# Mutating a minibinder against an actinomycete N-acetyltransferase

The target is an N-acetyltransferase from Actinomycetes, or possibly one domain of it. The binding site spans the edge and face of a β-sheet, along with neighbouring helices and loops.

Target sequence: MRGYGLWALEHRGSGAFLGFTGLAPMPVGVPGAGGVEVGWRLAREAWGQGYATEAAKAALAVAFDELRLDEVNSITAVLNAPSRAVMVRLGMTLSDEFEHPRIAAGSPLRPHVRYLLARPEH

Starting minibinder, 91 residues: MKFEKEIIIEGKNGPKIRLIPIEGYKFKDSEDMIKKLLVVLKGLPEDPESEEIKFRFILKFIKDIPEKLRKELLNNPELVNEEVREKLEKL

A model of the two together, with the target as the first chain:
């Protein structure tokens, strides 16, 4: 059985911890449940350098080439402009808007989006 | 198959980042672990969207979790899910 990947990120030159990226099953109760998501979190000091995009590209290559997935999801709050920008740079497209079931009603973070990327054709 | 190899991402000016499988990732000390795991857990205001990924990350290190962080997480249940909380309680 194939497992999904989880990786810590370090800057090669300085050795600094930058955050993580990974693949995981999509959460229950959201559009796309049953699929796989790519996600990341960067330390604040690591923002603005393209690290999330490059790390997620590597995770996506694993998803498509090693795991042979047909598509990969990513979700974030509507208000999360930085993460949405990364999703767009990865070539992902907006598929759904939904309310996150584990975020309280009335929270400005409850509205979410789902982006998709299909495996590149040959 | 397992993801056991580091991935090196090449930049225009040479390699810029390493992706280190969490199975081989080492913390310098307890303070280092606390700082890094809190980056994962607390996230930024824009993120609870990767809950499965962050909890899988935490669970990989949970046996080595410093007592200070264990107590903080038990006192802040919004940072963890039920599986993580149960494992913290059994430590």
């Amino acid at each position: 059985m194939r497992g999904y990947g989880l990786w810590a990120l370090e800057h090669r030159g300085s050795g600094a911890f930058l955050g993580f990226t990974g693949l995981a099953p999509m959460p229950v109760g959201v559009p796309g449940a049953g699929g796989v998501e790519v996600g990341w979190r960067l330390a604040r000091e690591a923002w603005g350098q393209g690290y999330a995009t490059e790390a997620a590209k590597a995770a996506l290559a694993v998803a498509f080439d090693e795991l042979r997935l047909d598509e990969v999801n990513s979700i974030t709050a509507v208000l999360n402009a930085p993460s949405r920008a990364v999703m767009v740079r990865l070539g992902m497209t907006l598929s759904d808007e939904f309310e996150h079931p584990r975020i309280a009603a009335g929270s400005p973070l409850r509205p979410h989006v789902r982006y998709l990327l299909a495996r590149p054709e040959h | 198959m397992k993801f056991e190899k580091e991935i090196i991402i090449e930049g225009k000016n040479g390699p810029k980042i390493r992706l280190i499988p969490i199975e081989g990732y080492k913390f310098k000390d307890s303070e280092d672990m606390i700082k890094k795991l809190l980056v994962v857990l607390k996230g930024l205001p824009e993120d609870p969207e990767s809950e499965e990924i962050k909890f899988r990350f935490i669970l990989k290190f949970i046996k080595d979790i410093p007592e200070k962080l264990r107590k903080e997480l038990l006192n802040n249940p919004e940072l963890v899910n039920e599986e993580v909380r149960e494992k913290l309680e059994k430590l």

Every structure and outcome here is computed, and none is a lab measurement. Each trial mutates the incumbent, the best binder so far, and is judged against it.

## Trial 1: D47S

Binder Asp47, in a loop, hydrogen-bonds through its backbone to target Arg41. Should D47S be avoided?

Prediction: Not necessarily; it's neutral. Serine only grazes target Arg41 and Asn80, suggesting that the original bond is dispensable. The starting design stays.

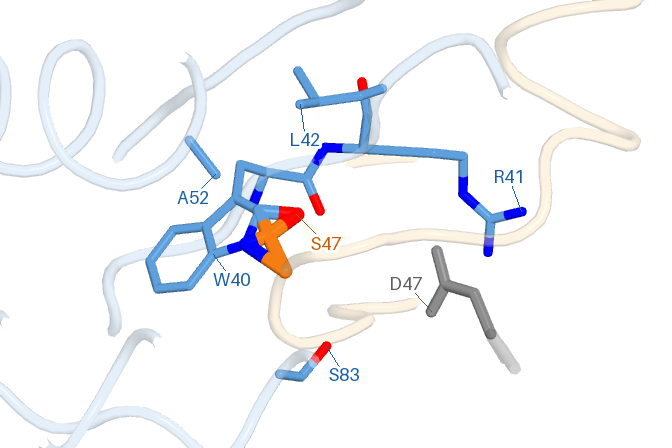
D47S, with the old side chain gray, the new one orange, and target residues including Arg41 and Leu42 blue. In every panel, a dashed line is a polar contact in that particular model; the description keeps to bonds found in a majority of the models.

## Trial 2: K16P

Binder Lys16, in a loop, shares a backbone hydrogen bond with target Arg12. Does K16P strengthen binding?

Prediction: No, binding stays about the same. Proline keeps the bond and rests against Arg12, but the mutation is not retained.

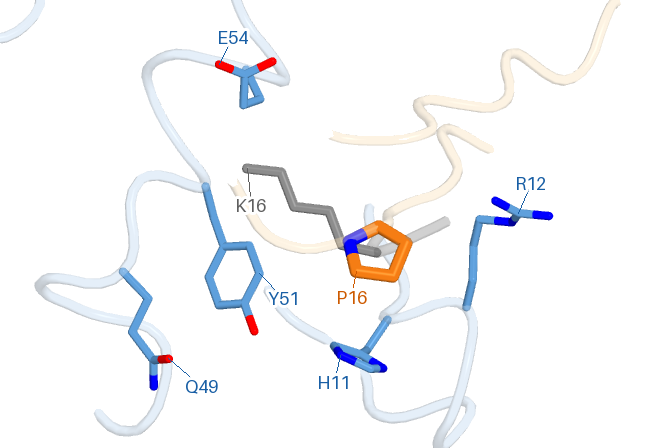
K16P beside target His11 and Arg12.

## Trial 3: S50F

Ser50, in the binder's second helix, brushes target Trp40. Is binding worse or better with S50F?

Prediction: Neither; essentially unchanged. The ring meets target Gly22 and the stretch from Glu37 to Trp40. Extra contact alone is apparently not enough, and serine stays.

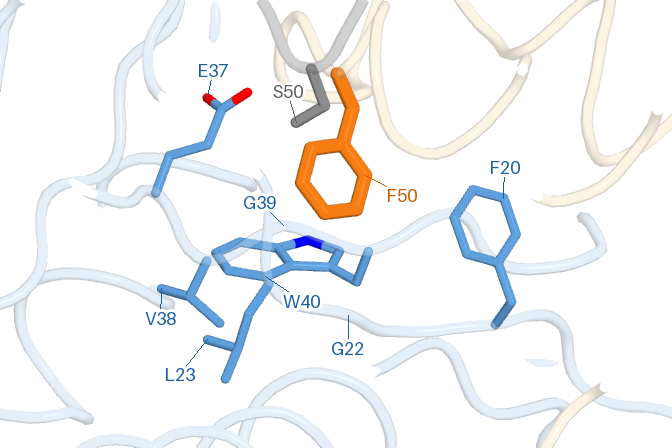
S50F near target Gly22, Glu37 and Trp40.

## Trial 4: L19I

Leu19, on the binder's second strand, lies against target Trp7, Leu9 and Ala55. Should L19I be avoided?

Prediction: Not necessarily; it makes little difference. Isoleucine loses Ala55 but keeps the other two, probably because its size and hydrophobicity match leucine's. The incumbent stands.

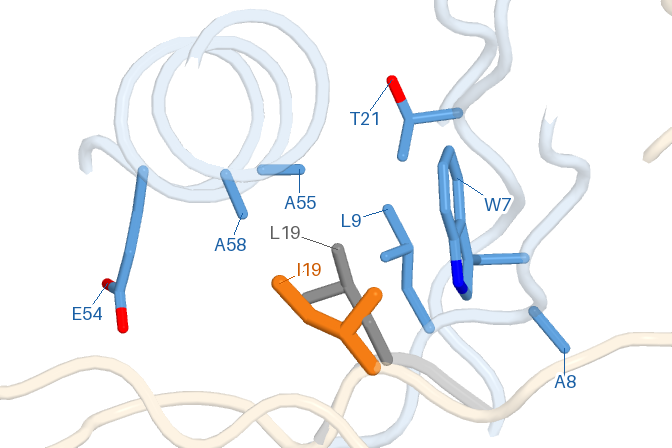
L19I among target Trp7, Leu9 and Ala55.

## Trial 5: D47Q

Glutamine replaces binder Asp47, whose backbone bonds to target Arg41. Does D47Q strengthen binding?

Prediction: No, it stays roughly level. Glutamine hydrogen-bonds to the backbone of target Leu42 and touches target Trp47. This looks like an even trade, and aspartate remains.

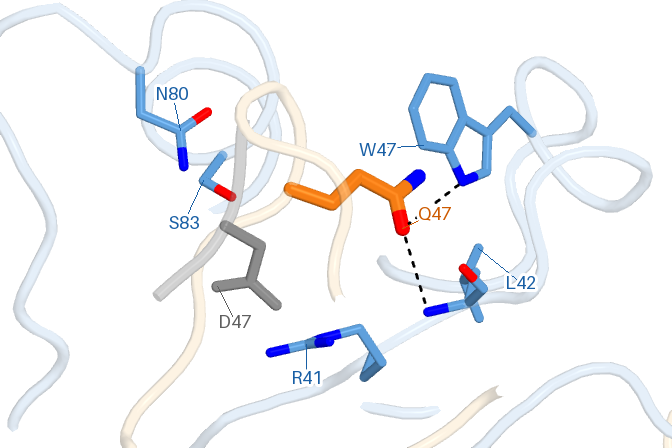
D47Q with target Arg41, Leu42 and Trp47.

## Trial 6: P21F

Pro21, on the binder's second strand, touches target Trp7. Is binding worse or better with P21F?

Prediction: Better. Phenylalanine covers target Gly5, Leu6 and Trp7, while binder Lys36 gains a salt bridge to target Glu10. Either change could contribute. This design becomes the incumbent.

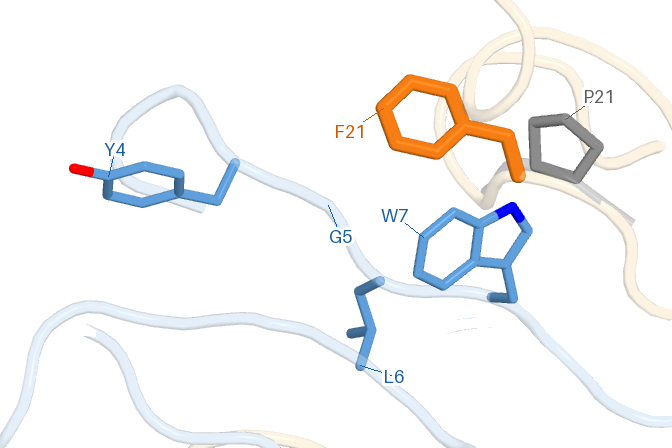
P21F alongside target Gly5, Leu6 and Trp7.

## Trial 7: F21A/S50A

Binder Phe21 covers target Gly5 through Trp7, and binder Ser50 now hydrogen-bonds to target Arg41. Should F21A/S50A be avoided?

Prediction: Yes, binding drops. Ala21 hardly reaches the target, Ala50 lacks the bonding hydroxyl, and the binder shifts. Either truncation could be responsible, and both are discarded.

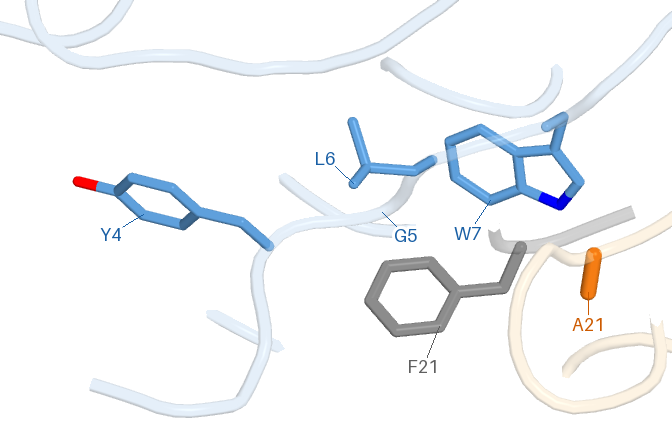
F21A near target Leu6 and Trp7.

## Trial 8: F3I

Binder Phe3, in a loop, nestles against target Trp7, Val62 and Leu67. Does F3I strengthen binding?

Prediction: No, it is about the same. Isoleucine reaches all three, so this hydrophobic patch seems not to require a ring. The incumbent keeps Phe3.

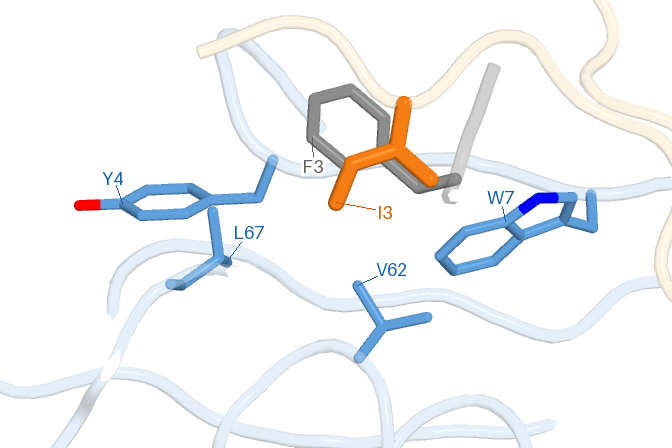
F3I with target Trp7, Val62 and Leu67.

## Trial 9: K2H/S50Y

Binder Lys2, in a loop, touches target Glu66, while binder Ser50 bonds to target Arg41. Is binding worse or better with K2H/S50Y?

Prediction: Worse. Both replacements still touch their partners, but the hydrogen bond disappears. That loss may matter, as may having less positive charge near Glu66. Neither mutation is kept.

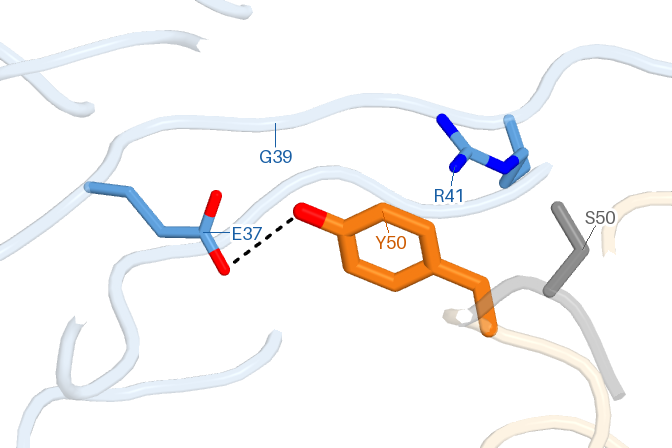
S50Y near target Glu37, Gly39 and Arg41.

## Trial 10: F3T/L44Y

Binder Phe3 contacts target Trp7, Val62 and Leu67, and the binder's loop residue Leu44 meets target Phe20 and Arg41. Should F3T/L44Y be avoided?

Prediction: Yes, binding falls. Threonine finds no lasting contact, tyrosine only skims Arg41, and the binder moves. Disturbing two hydrophobic contacts is the likely cost, though their shares cannot be separated. The incumbent stays.

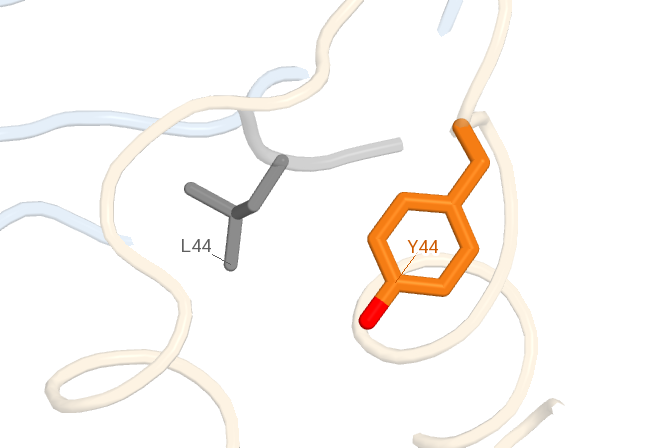
L44Y, with no target residue close enough to draw.

## Trial 11: K36P

Lys36, in the binder's first helix, forms a salt bridge with target Glu10, bonds to the backbone of target Gly15 and touches target Phe17. Does K36P strengthen binding?

Prediction: No, binding gets far weaker. The variant cannot be placed reliably on the target and is rejected. Proline removes the charge and probably disrupts the helix too.

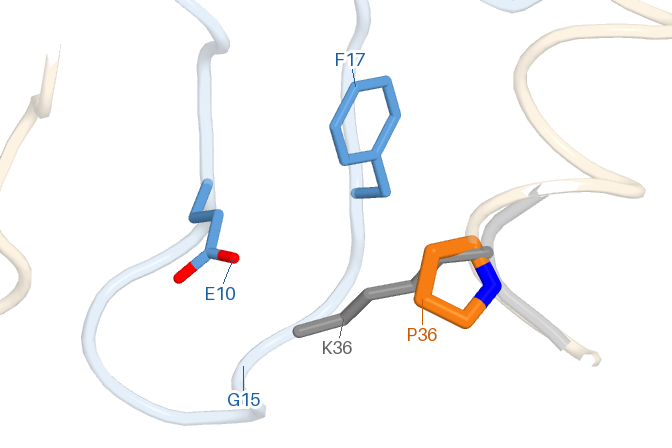
K36P laid onto the earlier pose, near target Glu10, Gly15 and Phe17.

## Trial 12: K16P/I17M

Binder Lys16 pairs backbones with target Arg12. Its neighbour Ile17, on the second strand, contacts target Leu18, Tyr51 and Ala55. Is binding worse or better with K16P/I17M?

Prediction: Better. Proline again leans on Arg12, and methionine keeps isoleucine's partners while adding target Glu54. Its longer, flexible chain may fit the target helix more comfortably. Both mutations join Phe21 in the incumbent.

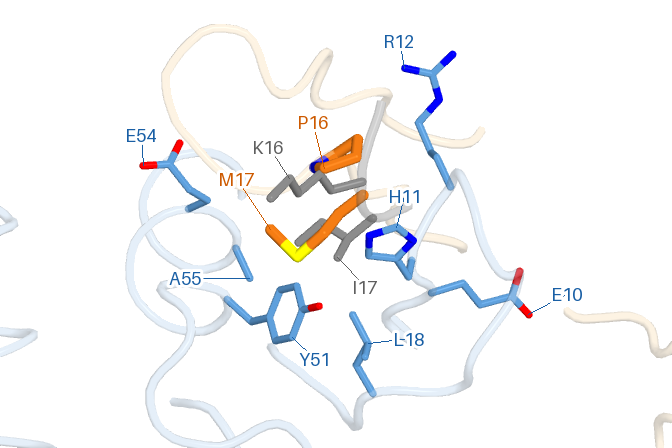
K16P/I17M with target Arg12, Leu18, Tyr51, Glu54 and Ala55.

## Trial 13: I8Q

Ile8, on the binder's first strand, rests against target Arg12. Should I8Q be avoided?

Prediction: Not necessarily; the effect is neutral. Glutamine hydrogen-bonds to Arg12, plausibly offsetting the lost packing, since arginine offers both a hydrocarbon stem and a polar tip. Ile8 stays.

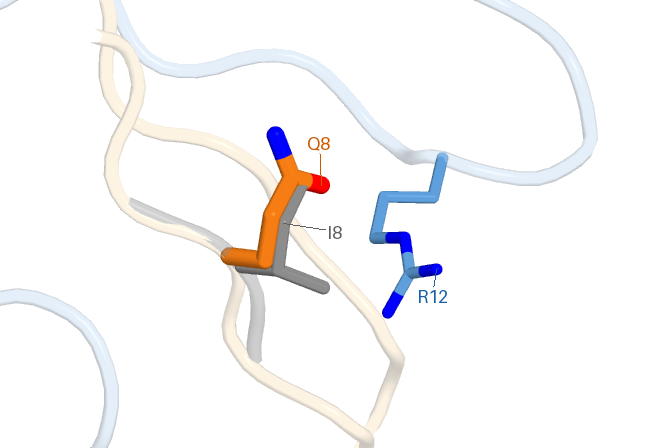
I8Q beside target Arg12.

## Trial 14: L19Y/D47A

Binder Leu19 now contacts target Trp7, Leu9 and Thr21, and binder Asp47 forms a salt bridge with target Arg41. Does L19Y/D47A strengthen binding?

Prediction: No, it becomes much weaker. No reliable arrangement of the complex emerges, and the pair is dropped. Tyrosine may crowd the paired strands, but alanine also removes a salt bridge that was absent when position 47 tolerated earlier mutations.

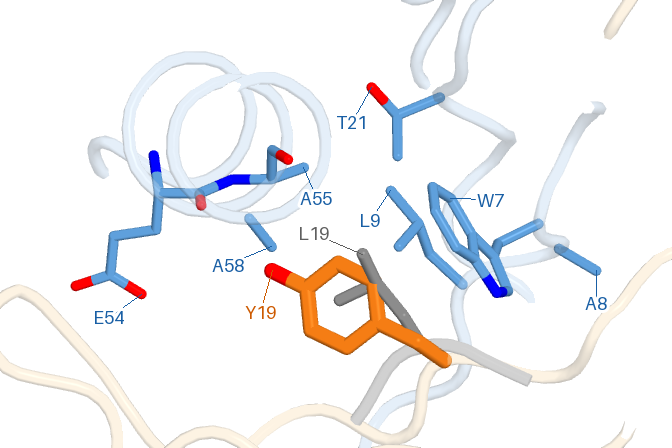
L19Y among target Trp7, Leu9 and Thr21.

## Trial 15: F21P

Binder Phe21, spanning target Gly5, Leu6 and Trp7, reverts to proline. Is binding worse or better with F21P?

Prediction: Better. Proline touches only Trp7, while binder Ile7 gains contact with target Ala58. The contacts don't explain why both directions of this swap are favored, though the changes at binder positions 16 and 17 may play a part. The reverted design becomes the incumbent.

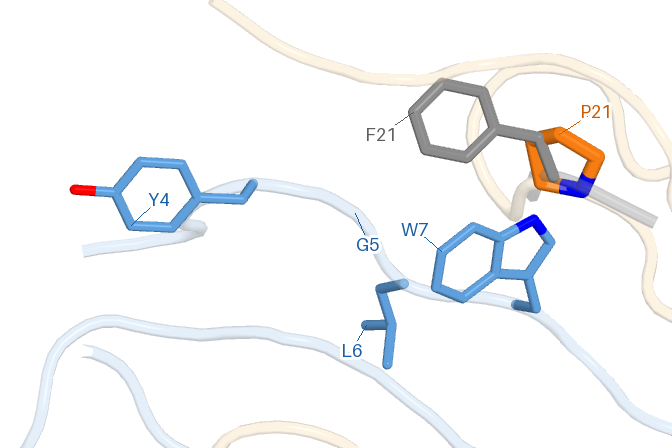
F21P alongside target Gly5, Leu6 and Trp7.

## Trial 16: Y25R

Binder Tyr25, in a loop, lies against target Ala8, Glu10 and Phe17 and hydrogen-bonds to that glutamate. Should Y25R be avoided?

Prediction: Yes, binding drops sharply. Arginine makes no stable contact, and the binder shifts. A charge complementary to the glutamate apparently cannot replace the ring and hydroxyl, so tyrosine stays.

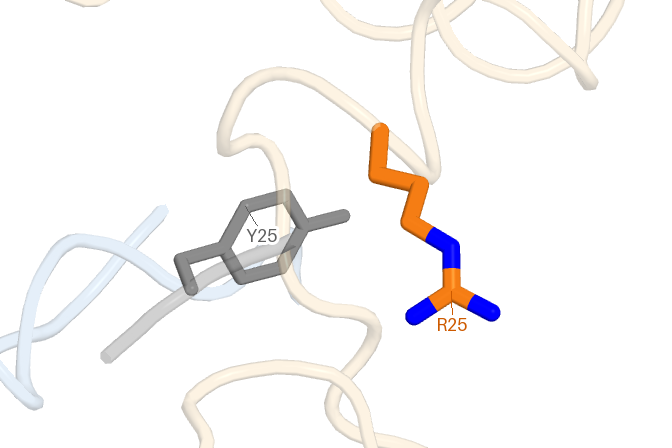
Y25R, with no target residue near enough to show.

## Trial 17: P45K

Binder Pro45, in a loop, makes only glancing contact with target Leu42. Does P45K strengthen binding?

Prediction: No, binding weakens greatly. Lysine finds no steady partner, binder Lys36 loses its salt bridge, and binder Lys54 sits near the like-charged target Arg41. Proline may hold the loop in a useful shape, and it is retained.

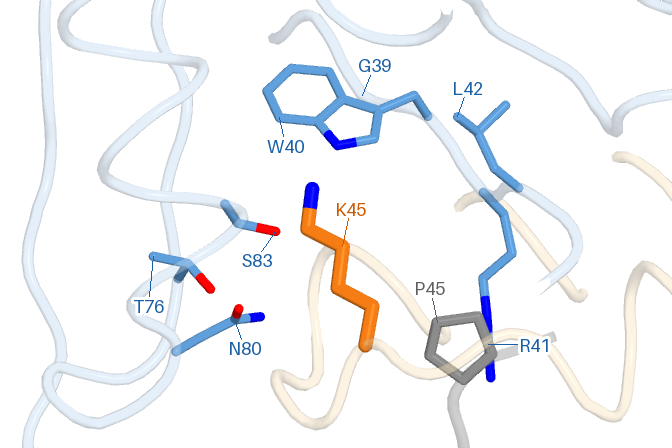
P45K near target Trp40, Arg41 and Leu42.

## The final design: K16P/I17M

The best design comes from trial 15: MKFEKEIIIEGKNGPPMRLIPIEGYKFKDSEDMIKKLLVVLKGLPEDPESEEIKFRFILKFIKDIPEKLRKELLNNPELVNEEVREKLEKL

With position 21 back to proline, it differs from the start only by K16P/I17M, yet its predicted binding is far better and its interface is modelled with confidence. K16P alone is neutral, which points to Met17, either by itself or together with Pro16.

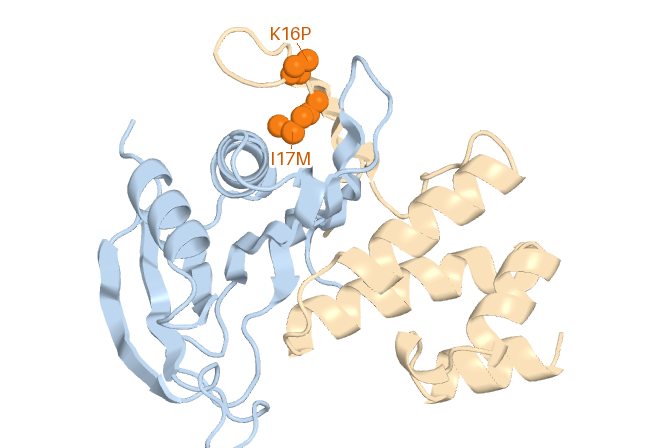
The final complex, with the target pale blue, the binder pale orange and the K16P/I17M side chains as orange spheres.

## What this target wants

The predictions favor a binder that extends the target's sheet, with binder positions 16, 18, 20 and 22 making backbone hydrogen bonds to target Arg12, Glu10, Ala8 and Leu6. Along that stretch they favor Pro16 with Met17, which reaches the target helix, and leucine or isoleucine at 19. The preference at 21 appears to depend on context, with proline ahead in the final design.

Around this core, they favor a hydrophobic side chain at binder position 3, and binder Tyr25 and Lys36 against target Glu10 and Phe17. Binder Leu44, Asp47 and Ser50 surround target Arg41, and binder Pro45 seems important despite making little contact.

The mutations predicted to cost the most are K36P, Y25R, P45K and the pair L19Y/D47A. The pairs F21A/S50A, K2H/S50Y and F3T/L44Y are also disfavored.